Target, the HP0268 domain-containing protein from Helicobacter: MENKEIKLAKESLKDSKSESISLAKMGEIVDKGGKNGAFFYLSKDNQEKDLKKLESFFKARKRNIMLRELRYNMDTKDYIYELHVL

Starting nanobody, numbered sequentially rather than by an antibody scheme: EVQLVESGGGLVQPGGSLRLSCAASGFRFVVYAMSWVRQAPGKGLEWIGRIEGGGVANYNPSLKSLVTISRDNSKNTLYLQMNSLRAEDTATYYCARDKPSPYGIPSDGPDGLGYWGQGTTVTVSS

Modelled complex:
């Protein structure tokens, strides 16, 4: 579970592939954020099963999460996820 | 190329309100936090606030009651609403692309402002 890779949203308009981050690394970042937690911007290409593993991972660490879609233009297939872990 | 263009500055009377805009291009706006910074004539830079890609904002405590930062990710535009303006709010106002992206820890200050607009000038005078 903690070695599971989660796809990050692309930072550049010209990038052809998403970078990834492990659940373990996400956990380290959230822990460094303390009570403020952390934000992550995730690719729409993550499978639902993987997002559920992410939720389970942080629930086991006694963290609250808020996951939502963010639209960034008029094309309905152009969105990313915003994950806020508290 | 990354570009940030501020607009909406001008002359306003004390007690008035003004909304500034910042048009962003050349990068995926939604994944970046954005900041507003101002510089009064003859003074140093003063950070106003920061807004995450999804709209959560943090402000300089001394300015928190005067300003609201928002963004419209579908228009690649950042906004600064200013109310109850005073003469000491006279400054050049800049938008800047902040860190972190695509992830990070919220903070009460900027993390790294690598790209800036040219600024828009606000003058508060009777």
């Amino acid at each position: 579970m903690e070695n599971k890779e989660i796809k990050l949203a692309k930072e550049s308009l010209k990038d052809s592939k998403s970078e990834s981050i492990s659940l373990a690394k996400m956990g380290e970042i959230v822990d460094k954020g303390g009570k403020n937690g952390a934000f992550f911007y995730l690719s729409k290409d993550n499978q639902e099963k993987d997002l559920k593993k992410l939720e389970s991972f942080f629930k086991a660490r006694k963290r609250n999460i808020m996951l939502r879609e963010l639209r960034y233009n008029m094309d309905t297939k152009d969105y990313i996820y915003e994950l806020h872990v508290l | 190329e990354v570009q940030l263009v501020e607009s909406g500055g001008g002359l306003v009377q004390p007690g008035g309100s003004l909304r500034l805009s910042c048009a962003a291009s050349g990068f995926r706006f939604v994944v970046y936090a954005m900041s507003w910074v101002r510089q009064a004539p003859g003074k140093g830079l003063e950070w106003i606030g920061r807004i995450e890609g999804g709209g959560v904002a943090n402000y300089n405590p001394s300015l928190k009651s005067l300003v609201t930062i928002s963004r419209d990710n579908s228009k690649n535009t950042l906004y600064l609403q200013m109310n109850s303006l005073r003469a000491e709010d006279t400054a050049t106002y800049y938008c800047a692309r902040d860190k972190p992206s695509p992830y990070g820890i919220p903070s009460d200050g900027p993390d790294g402002l690598g790209y800036w607009g040219q600024g828009t000038t606000v003058t508060v005078s009777s």

Every structure and binding outcome here comes from prediction, not measurement.

## Mutant 1: Gly54→Leu, Ser101→Asp

Gly54→Leu with Ser101→Asp is predicted to be strongly affinity-reducing. In the starting binder, the backbone of Gly54 in CDR2 hydrogen-bonds to target Tyr41, Arg68 and Glu82, while Ser101 in CDR3 grazes target Glu11. The mutant cannot be placed reliably on the target. Crowding by leucine or repulsion between aspartate and Glu11 could be responsible. The starting design remains the current lead.

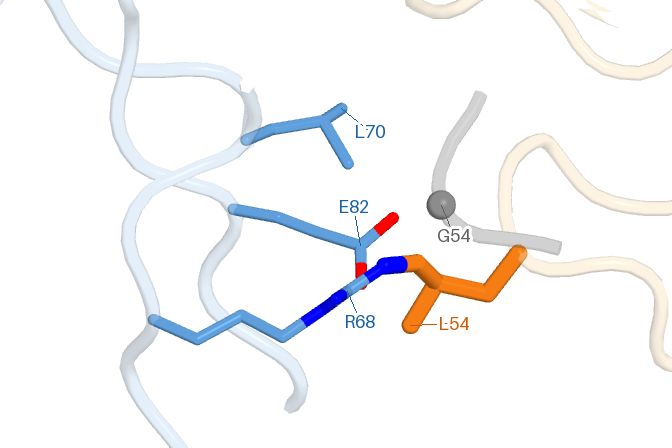
Gly54→Leu, with the old residue in gray, the new in orange, and target Arg68, Leu70 and Glu82 in blue. Here and below, any dashes link polar atoms that lie close in one sampled model; a bond that most other predictions lack is treated as absent in the text.

## Mutant 2: Ser101→Ala, Pro102→Val

With Ser101→Ala and Pro102→Val in CDR3, the binder is predicted to bind better. Ala101 rests against target Glu11, which serine only skimmed. Val102 keeps proline's contacts with target Leu8 and Glu11 and its backbone hydrogen bond to Tyr41, and also packs against that tyrosine. Closer nonpolar packing may explain the gain, though neither substitution can be credited alone. Both are carried forward in the current lead.

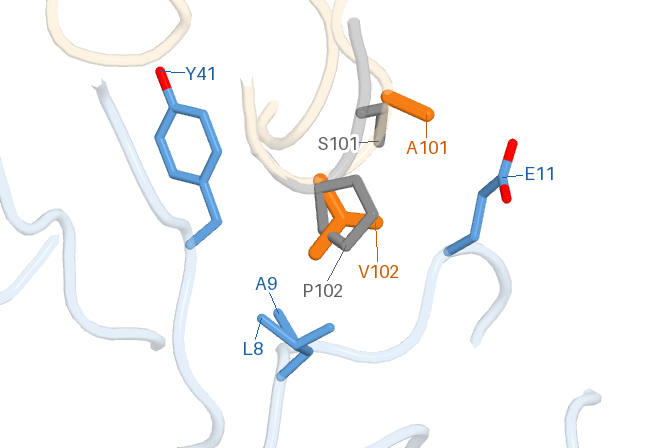
Ser101→Ala and Pro102→Val beside target Leu8, Ala9, Glu11 and Tyr41.

## Mutant 3: Val102→Leu

Val102→Leu leaves the modelled stability of the complex about unchanged. Leucine retains the contacts with target Leu8 and Glu11 and the backbone bond to Tyr41, but trades packing against Tyr41 for packing against Ala9. The exchange appears roughly even, and the current lead keeps valine.

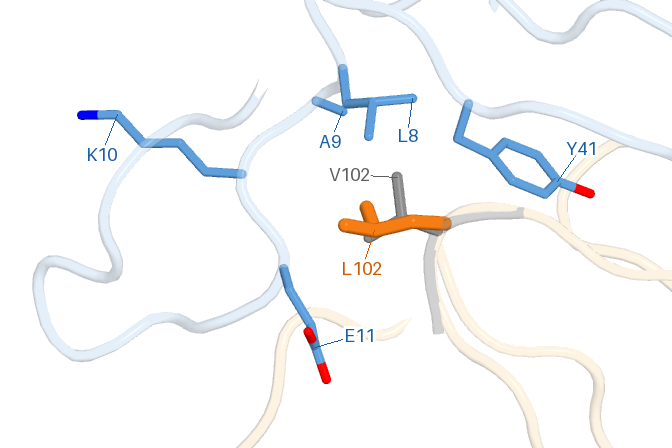
Val102→Leu with target Leu8, Ala9, Glu11 and Tyr41.

## Mutant 4: Gly54→Glu

The prediction classes Gly54→Glu as strongly affinity-reducing. Glycine's backbone hydrogen-bonds to target Arg68 and Glu82 in the current lead, whereas glutamate yields no dependable binding arrangement. This substitution acts alone, so position 54 is itself sensitive. The loop probably lies too close to the target to take a side chain easily, or needs a backbone shape that favors glycine.

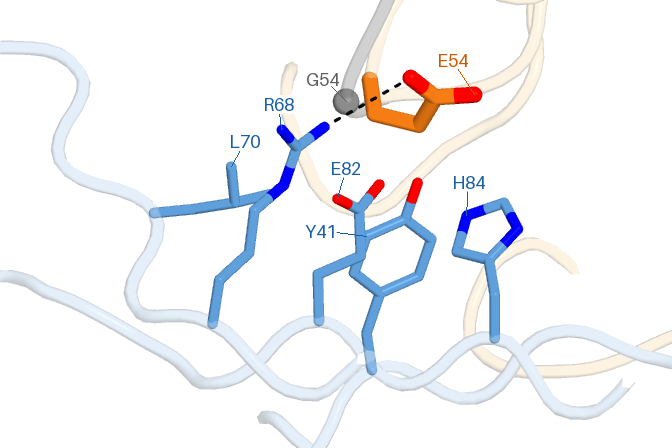
Gly54→Glu near target Tyr41, Arg68, Glu82 and His84.

## Mutant 5: Tyr32→Phe, Gly54→Asp

With Tyr32→Phe and Gly54→Asp in place, the binder is expected to bind worse. Phe32 in CDR1 packs against target Glu11, which tyrosine hardly reaches in the current lead. Asp54 replaces glycine's backbone bonds with a salt bridge to target Arg68, but sits near the negative charge of target Glu82. Among other shifts, binder Gly53 loses its hydrogen bond to target Tyr41. Repulsion and a disturbed loop may outweigh the salt bridge, and neither substitution is kept.

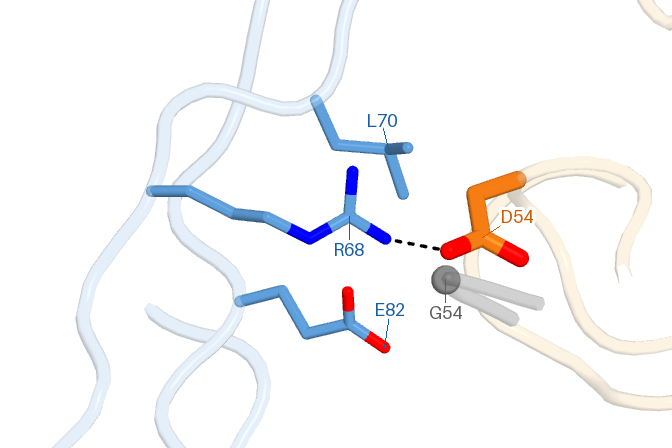
Gly54→Asp with target Arg68, Leu70 and Glu82.

## Mutant 6: Val56→Thr

Val56→Thr in CDR2 stabilizes the predicted complex. Valine touched target Phe39 in the starting design but has no consistent contact in the current lead, and threonine regains that packing. The two are similar in shape, so the hydroxyl may simply suit a partly exposed position better. Thr56 joins the current lead.

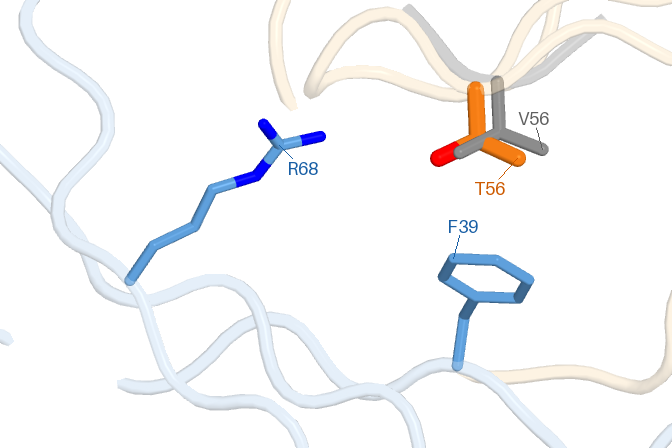
Val56→Thr beside target Phe39 and Arg68.

## Mutant 7: Gly54→Tyr, Ile105→Val

Gly54→Tyr with Ile105→Val is computed to be strongly affinity-reducing. Tyr54 lies against target Phe39, Glu82 and His84 and bonds to Tyr41 through its backbone, but glycine's bonds to target Arg68 and Glu82 are gone. In CDR3, the shorter Val105 still meets target Gly33 but loses Lys32.

Binder Arg28 gains a salt bridge to target Asp78, while binder Val30, Tyr32 and Glu52 all lose some packing. The new ring may win its contacts by displacing the rest of the interface. The current lead stands.

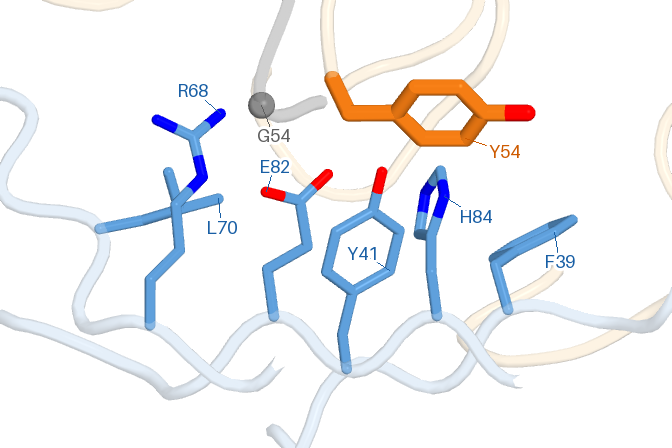
Gly54→Tyr among target Phe39, Tyr41, Arg68, Glu82 and His84.

## Mutant 8: Tyr32→Phe, Gly54→Tyr

Carrying Tyr32→Phe and Gly54→Tyr, the binder is predicted to bind far worse. In the current lead, Tyr32 packs against and hydrogen-bonds to target Glu11, and Gly54 bonds to target Arg68 and Glu82. The mutant's placement is too uncertain to read contacts from. Position 54 is the likelier cause, since every mutant lacking its glycine has fared poorly.

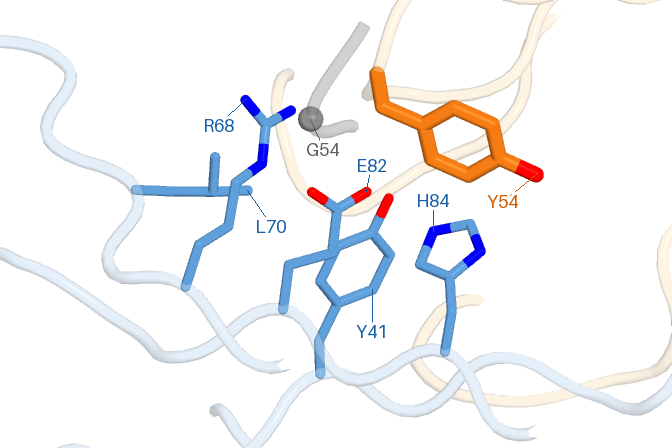
Gly54→Tyr near target Tyr41, Arg68, Leu70 and Glu82.

## Mutant 9: Gly104→Ser

Gly104→Ser in CDR3 leaves the predicted complex about as stable as before. Serine preserves the backbone-to-backbone hydrogen bond with target Phe39, which suggests room for a small side chain. Binder Tyr32 loses its hold on target Glu11, and binder Tyr103 its contact with target Leu8, at no evident net cost. The current lead keeps glycine.

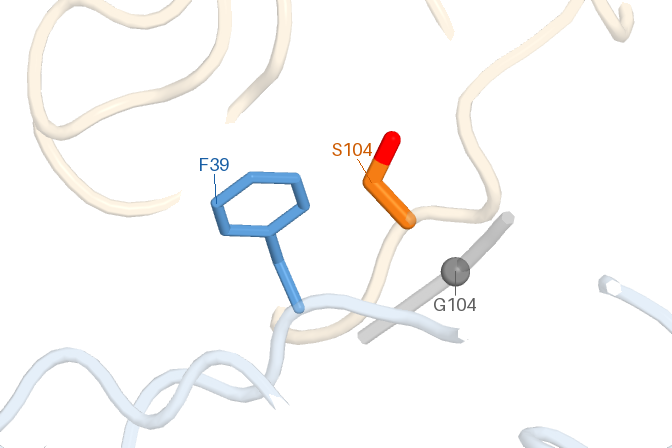
Gly104→Ser beside target Phe39.

## Mutant 10: Gly53→Val, Gly104→Tyr

Gly53→Val with Gly104→Tyr is classed as strongly affinity-reducing in the prediction. Both glycines make backbone hydrogen bonds to one target strand, Gly53 of CDR2 at Tyr41 and Gly104 at Phe39. No convincing complex emerges for the mutant. Bulk at either position could hold the binder's backbone off the strand, and the pair is dropped.

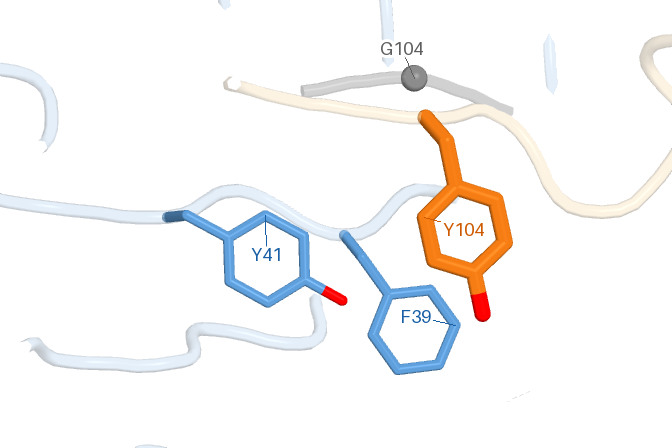
Gly104→Tyr with target Phe39 and Tyr41.

## Mutant 11: Val30→Trp

Val30→Trp in CDR1 greatly destabilizes the modelled complex. Valine nestles against target Leu70, Tyr72 and Ile80, a hydrophobic patch, while the tryptophan mutant has no reliable bound position. Tryptophan is hydrophobic too, but its double ring is probably too large for the space. Val30 stays.

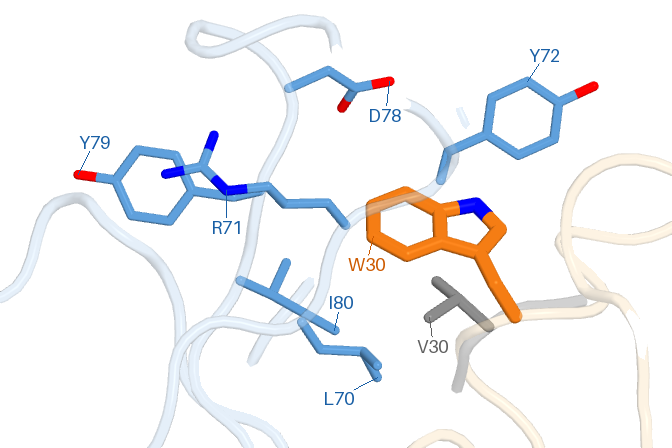
Val30→Trp among target Leu70, Tyr72, Asp78 and Ile80.

## Mutant 12: Gly53→Asn, Val102→Phe

With Gly53→Asn and Val102→Phe, the binder is expected to bind worse. Asn53 leans on target Tyr41 in place of glycine's backbone hydrogen bond, and neighboring Gly54 loses its bond to target Glu82. Phe102 keeps valine's contacts and extends to target Ala9 and Lys10. The added packing seemingly fails to repay the lost CDR2 bonds, although the two effects are not separated. Neither substitution is retained.

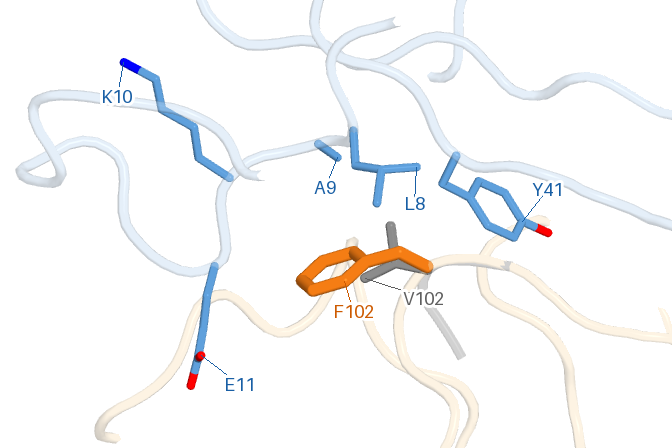
Val102→Phe with target Leu8, Ala9, Lys10, Glu11 and Tyr41.

## Mutant 13: Val30→Ser

Val30→Ser is predicted to be strongly affinity-reducing. Serine still touches target Tyr72 but no longer reaches Leu70 or Ile80, and a small polar group is a poor partner for those aliphatic side chains. Together with the tryptophan result, this suggests that the patch needs a nonpolar residue of about valine's size.

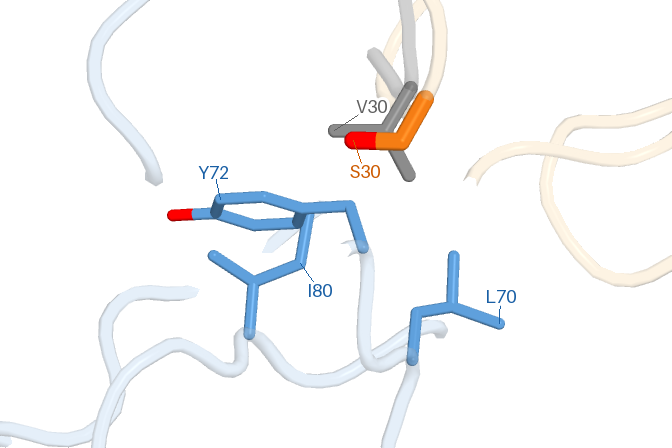
Val30→Ser beside target Leu70, Tyr72 and Ile80.

## Mutant 14: Val31→Ala, Tyr32→Phe

With Val31→Ala and Tyr32→Phe in CDR1, the binder is predicted to bind better. Val31 only brushes target Ala9, Lys10, Glu11, Tyr41 and Ile80, whereas alanine packs against Tyr41. Phe32 gives up the hydrogen bond to target Glu11 but stays in contact with it.

Binder Arg28 gains a backbone bond to target Glu11, and binder Glu52 gains a hydrogen bond to target Tyr41 while nearing the like charge of Glu82. A smaller residue at 31 may let the loops settle closer. Both substitutions enter the current lead.

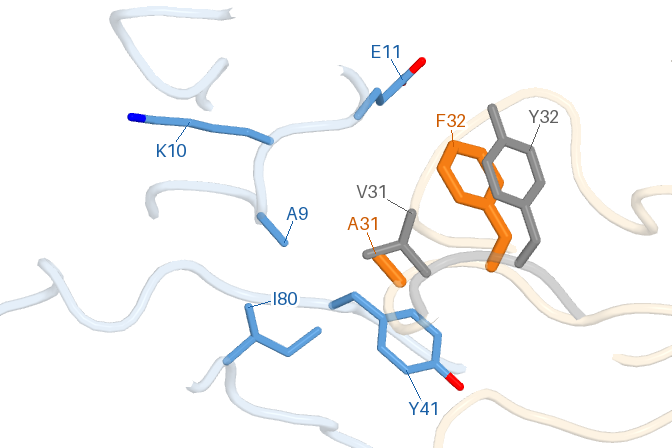
Val31→Ala and Tyr32→Phe with target Ala9, Lys10, Glu11, Tyr41 and Ile80.

## Mutant 15: Ala31→Val, Val102→Leu

Ala31→Val with Val102→Leu greatly destabilizes the predicted complex. Position 31 returns from packing against target Tyr41 to glancing contacts, and binder Arg28 loses its backbone bond to target Glu11. Leu102 keeps valine's contacts and adds target Ala9. Since Val102→Leu alone was about neutral in an earlier lead, losing Ala31 is the likelier cause, though the two larger residues may also interfere with each other. The current lead is unchanged.

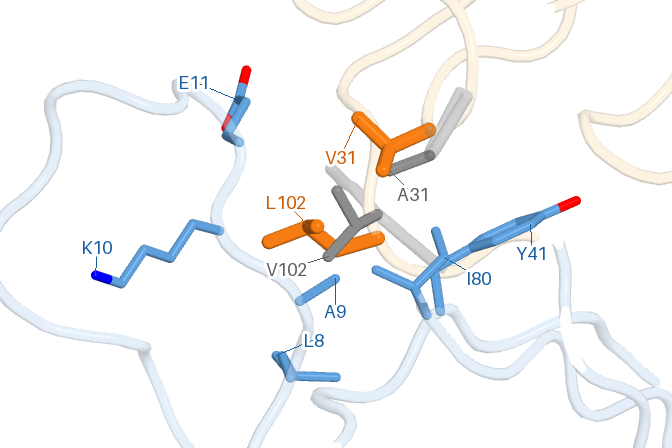
Ala31→Val and Val102→Leu with target Leu8, Ala9, Glu11, Tyr41 and Ile80.

## Mutant 16: Gly53→Ile

Gly53→Ile is computed to be strongly affinity-reducing. Glycine's backbone hydrogen-bonds to target Tyr41, and with isoleucine the binder finds no trustworthy fit. This single substitution agrees with the paired valine and asparagine mutants: position 53 appears to have little room for a side chain, particularly one that branches next to the backbone.

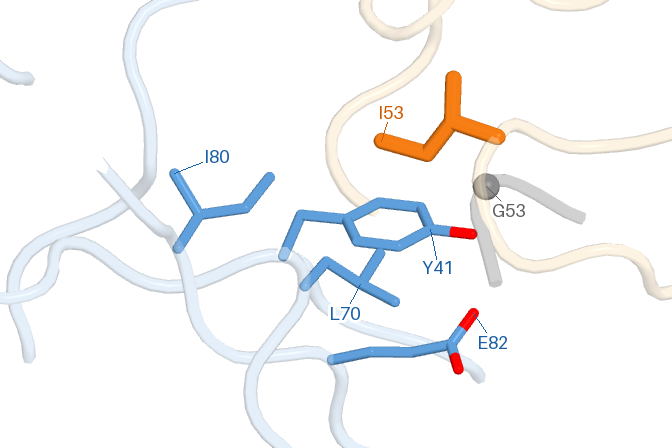
Gly53→Ile near target Tyr41, Leu70, Ile80 and Glu82.

## Mutant 17: Phe27→Ile, Tyr103→Lys

With Phe27→Ile and Tyr103→Lys in place, the binder is expected to bind far worse. Position 27 in CDR1 only grazes target Glu11 and Leu13 with either residue. Tyr103 in CDR3 sits against target Leu8, Ile21, Ile29 and Phe40, while lysine scarcely reaches Ile29 and Phe39. Binder Val102 also loses its backbone bond to target Tyr41. Leaving this hydrophobic cluster with little in return may be costly, though an effect of Ile27 on loop shape is possible. Both are discarded.

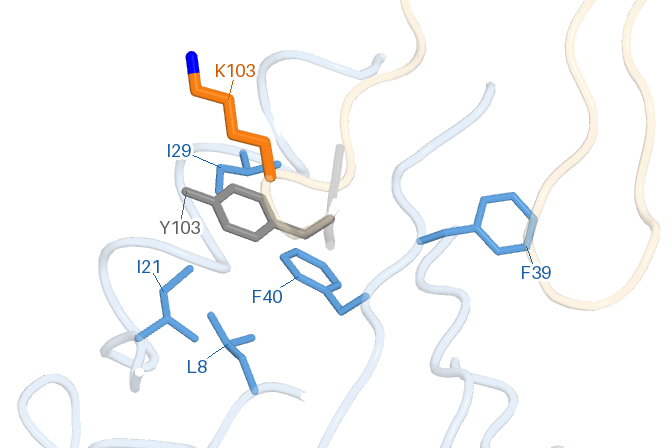
Tyr103→Lys among target Leu8, Ile21, Ile29, Phe39 and Phe40.

## Mutant 18: Arg28→Leu, Tyr103→Arg

Arg28→Leu with Tyr103→Arg leaves the computed stability of the complex about unchanged. In CDR1, Leu28 loses arginine's hydrogen bonds to target Lys10 and Tyr72, keeps the backbone bond to Glu11, and packs against Leu13 and Tyr72. Arg103 exchanges the hydrophobic cluster for a salt bridge with target Glu11, and binder Val102 loses its Glu11 packing and Tyr41 bond. The salt bridge, which lysine did not form, or the leucine packing may offset these losses. The pair is not adopted.

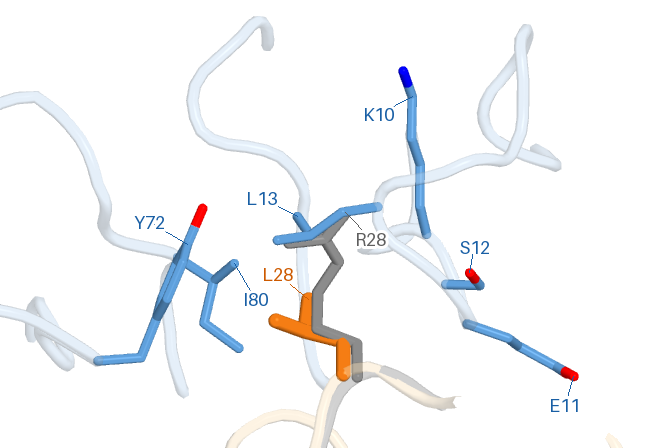
Arg28→Leu with target Lys10, Glu11, Leu13 and Tyr72.

## The best design and what the target favors

The best design overall is mutant 14: EVQLVESGGGLVQPGGSLRLSCAASGFRFVAFAMSWVRQAPGKGLEWIGRIEGGGTANYNPSLKSLVTISRDNSKNTLYLQMNSLRAEDTATYYCARDKPAVYGIPSDGPDGLGYWGQGTTVTVSS

It carries Val31→Ala, Tyr32→Phe, Val56→Thr, Ser101→Ala and Pro102→Val. Its interface is modelled with confidence, and it is predicted to bind far better than the start.

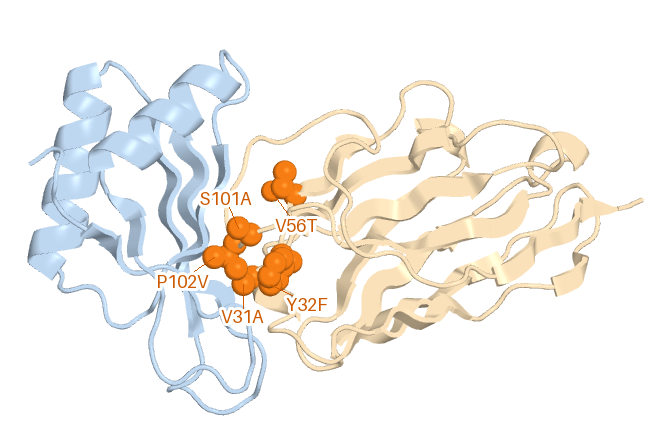
The final complex, with the target in pale blue, the binder in pale orange and side chains that differ from the start as orange spheres.

The predictions favor a binder whose backbone lies close to the target strands bearing Phe39, Tyr41, Arg68 and Glu82. That means glycine at binder positions 53 and 54, and glycine or serine at 104. Nearby, they favor compact side chains: Val30 for the patch of target Leu70, Tyr72 and Ile80, Ala31 against target Tyr41, and Val102 by target Leu8 and Glu11. Binder Thr56 helps on its own, although its Phe39 contact is not evident in the final model, while Phe32 and Ala101 are supported only as members of pairs.

Binder Tyr103 covers the hydrophobic cluster around target Ile21 and Phe40, Ile105 meets the target helix at Lys32 and Gly33, and Arg28 holds the target loop at Lys10 and Glu11. Binder Arg103 with Leu28 is a comparable alternative. The predictions argue against any side chain at 53 or 54, a very bulky or small polar residue at 30 and, less certainly, valine at 31 or lysine at 103. Extra contacts tend not to pay when they cost CDR2 its backbone hydrogen bonds.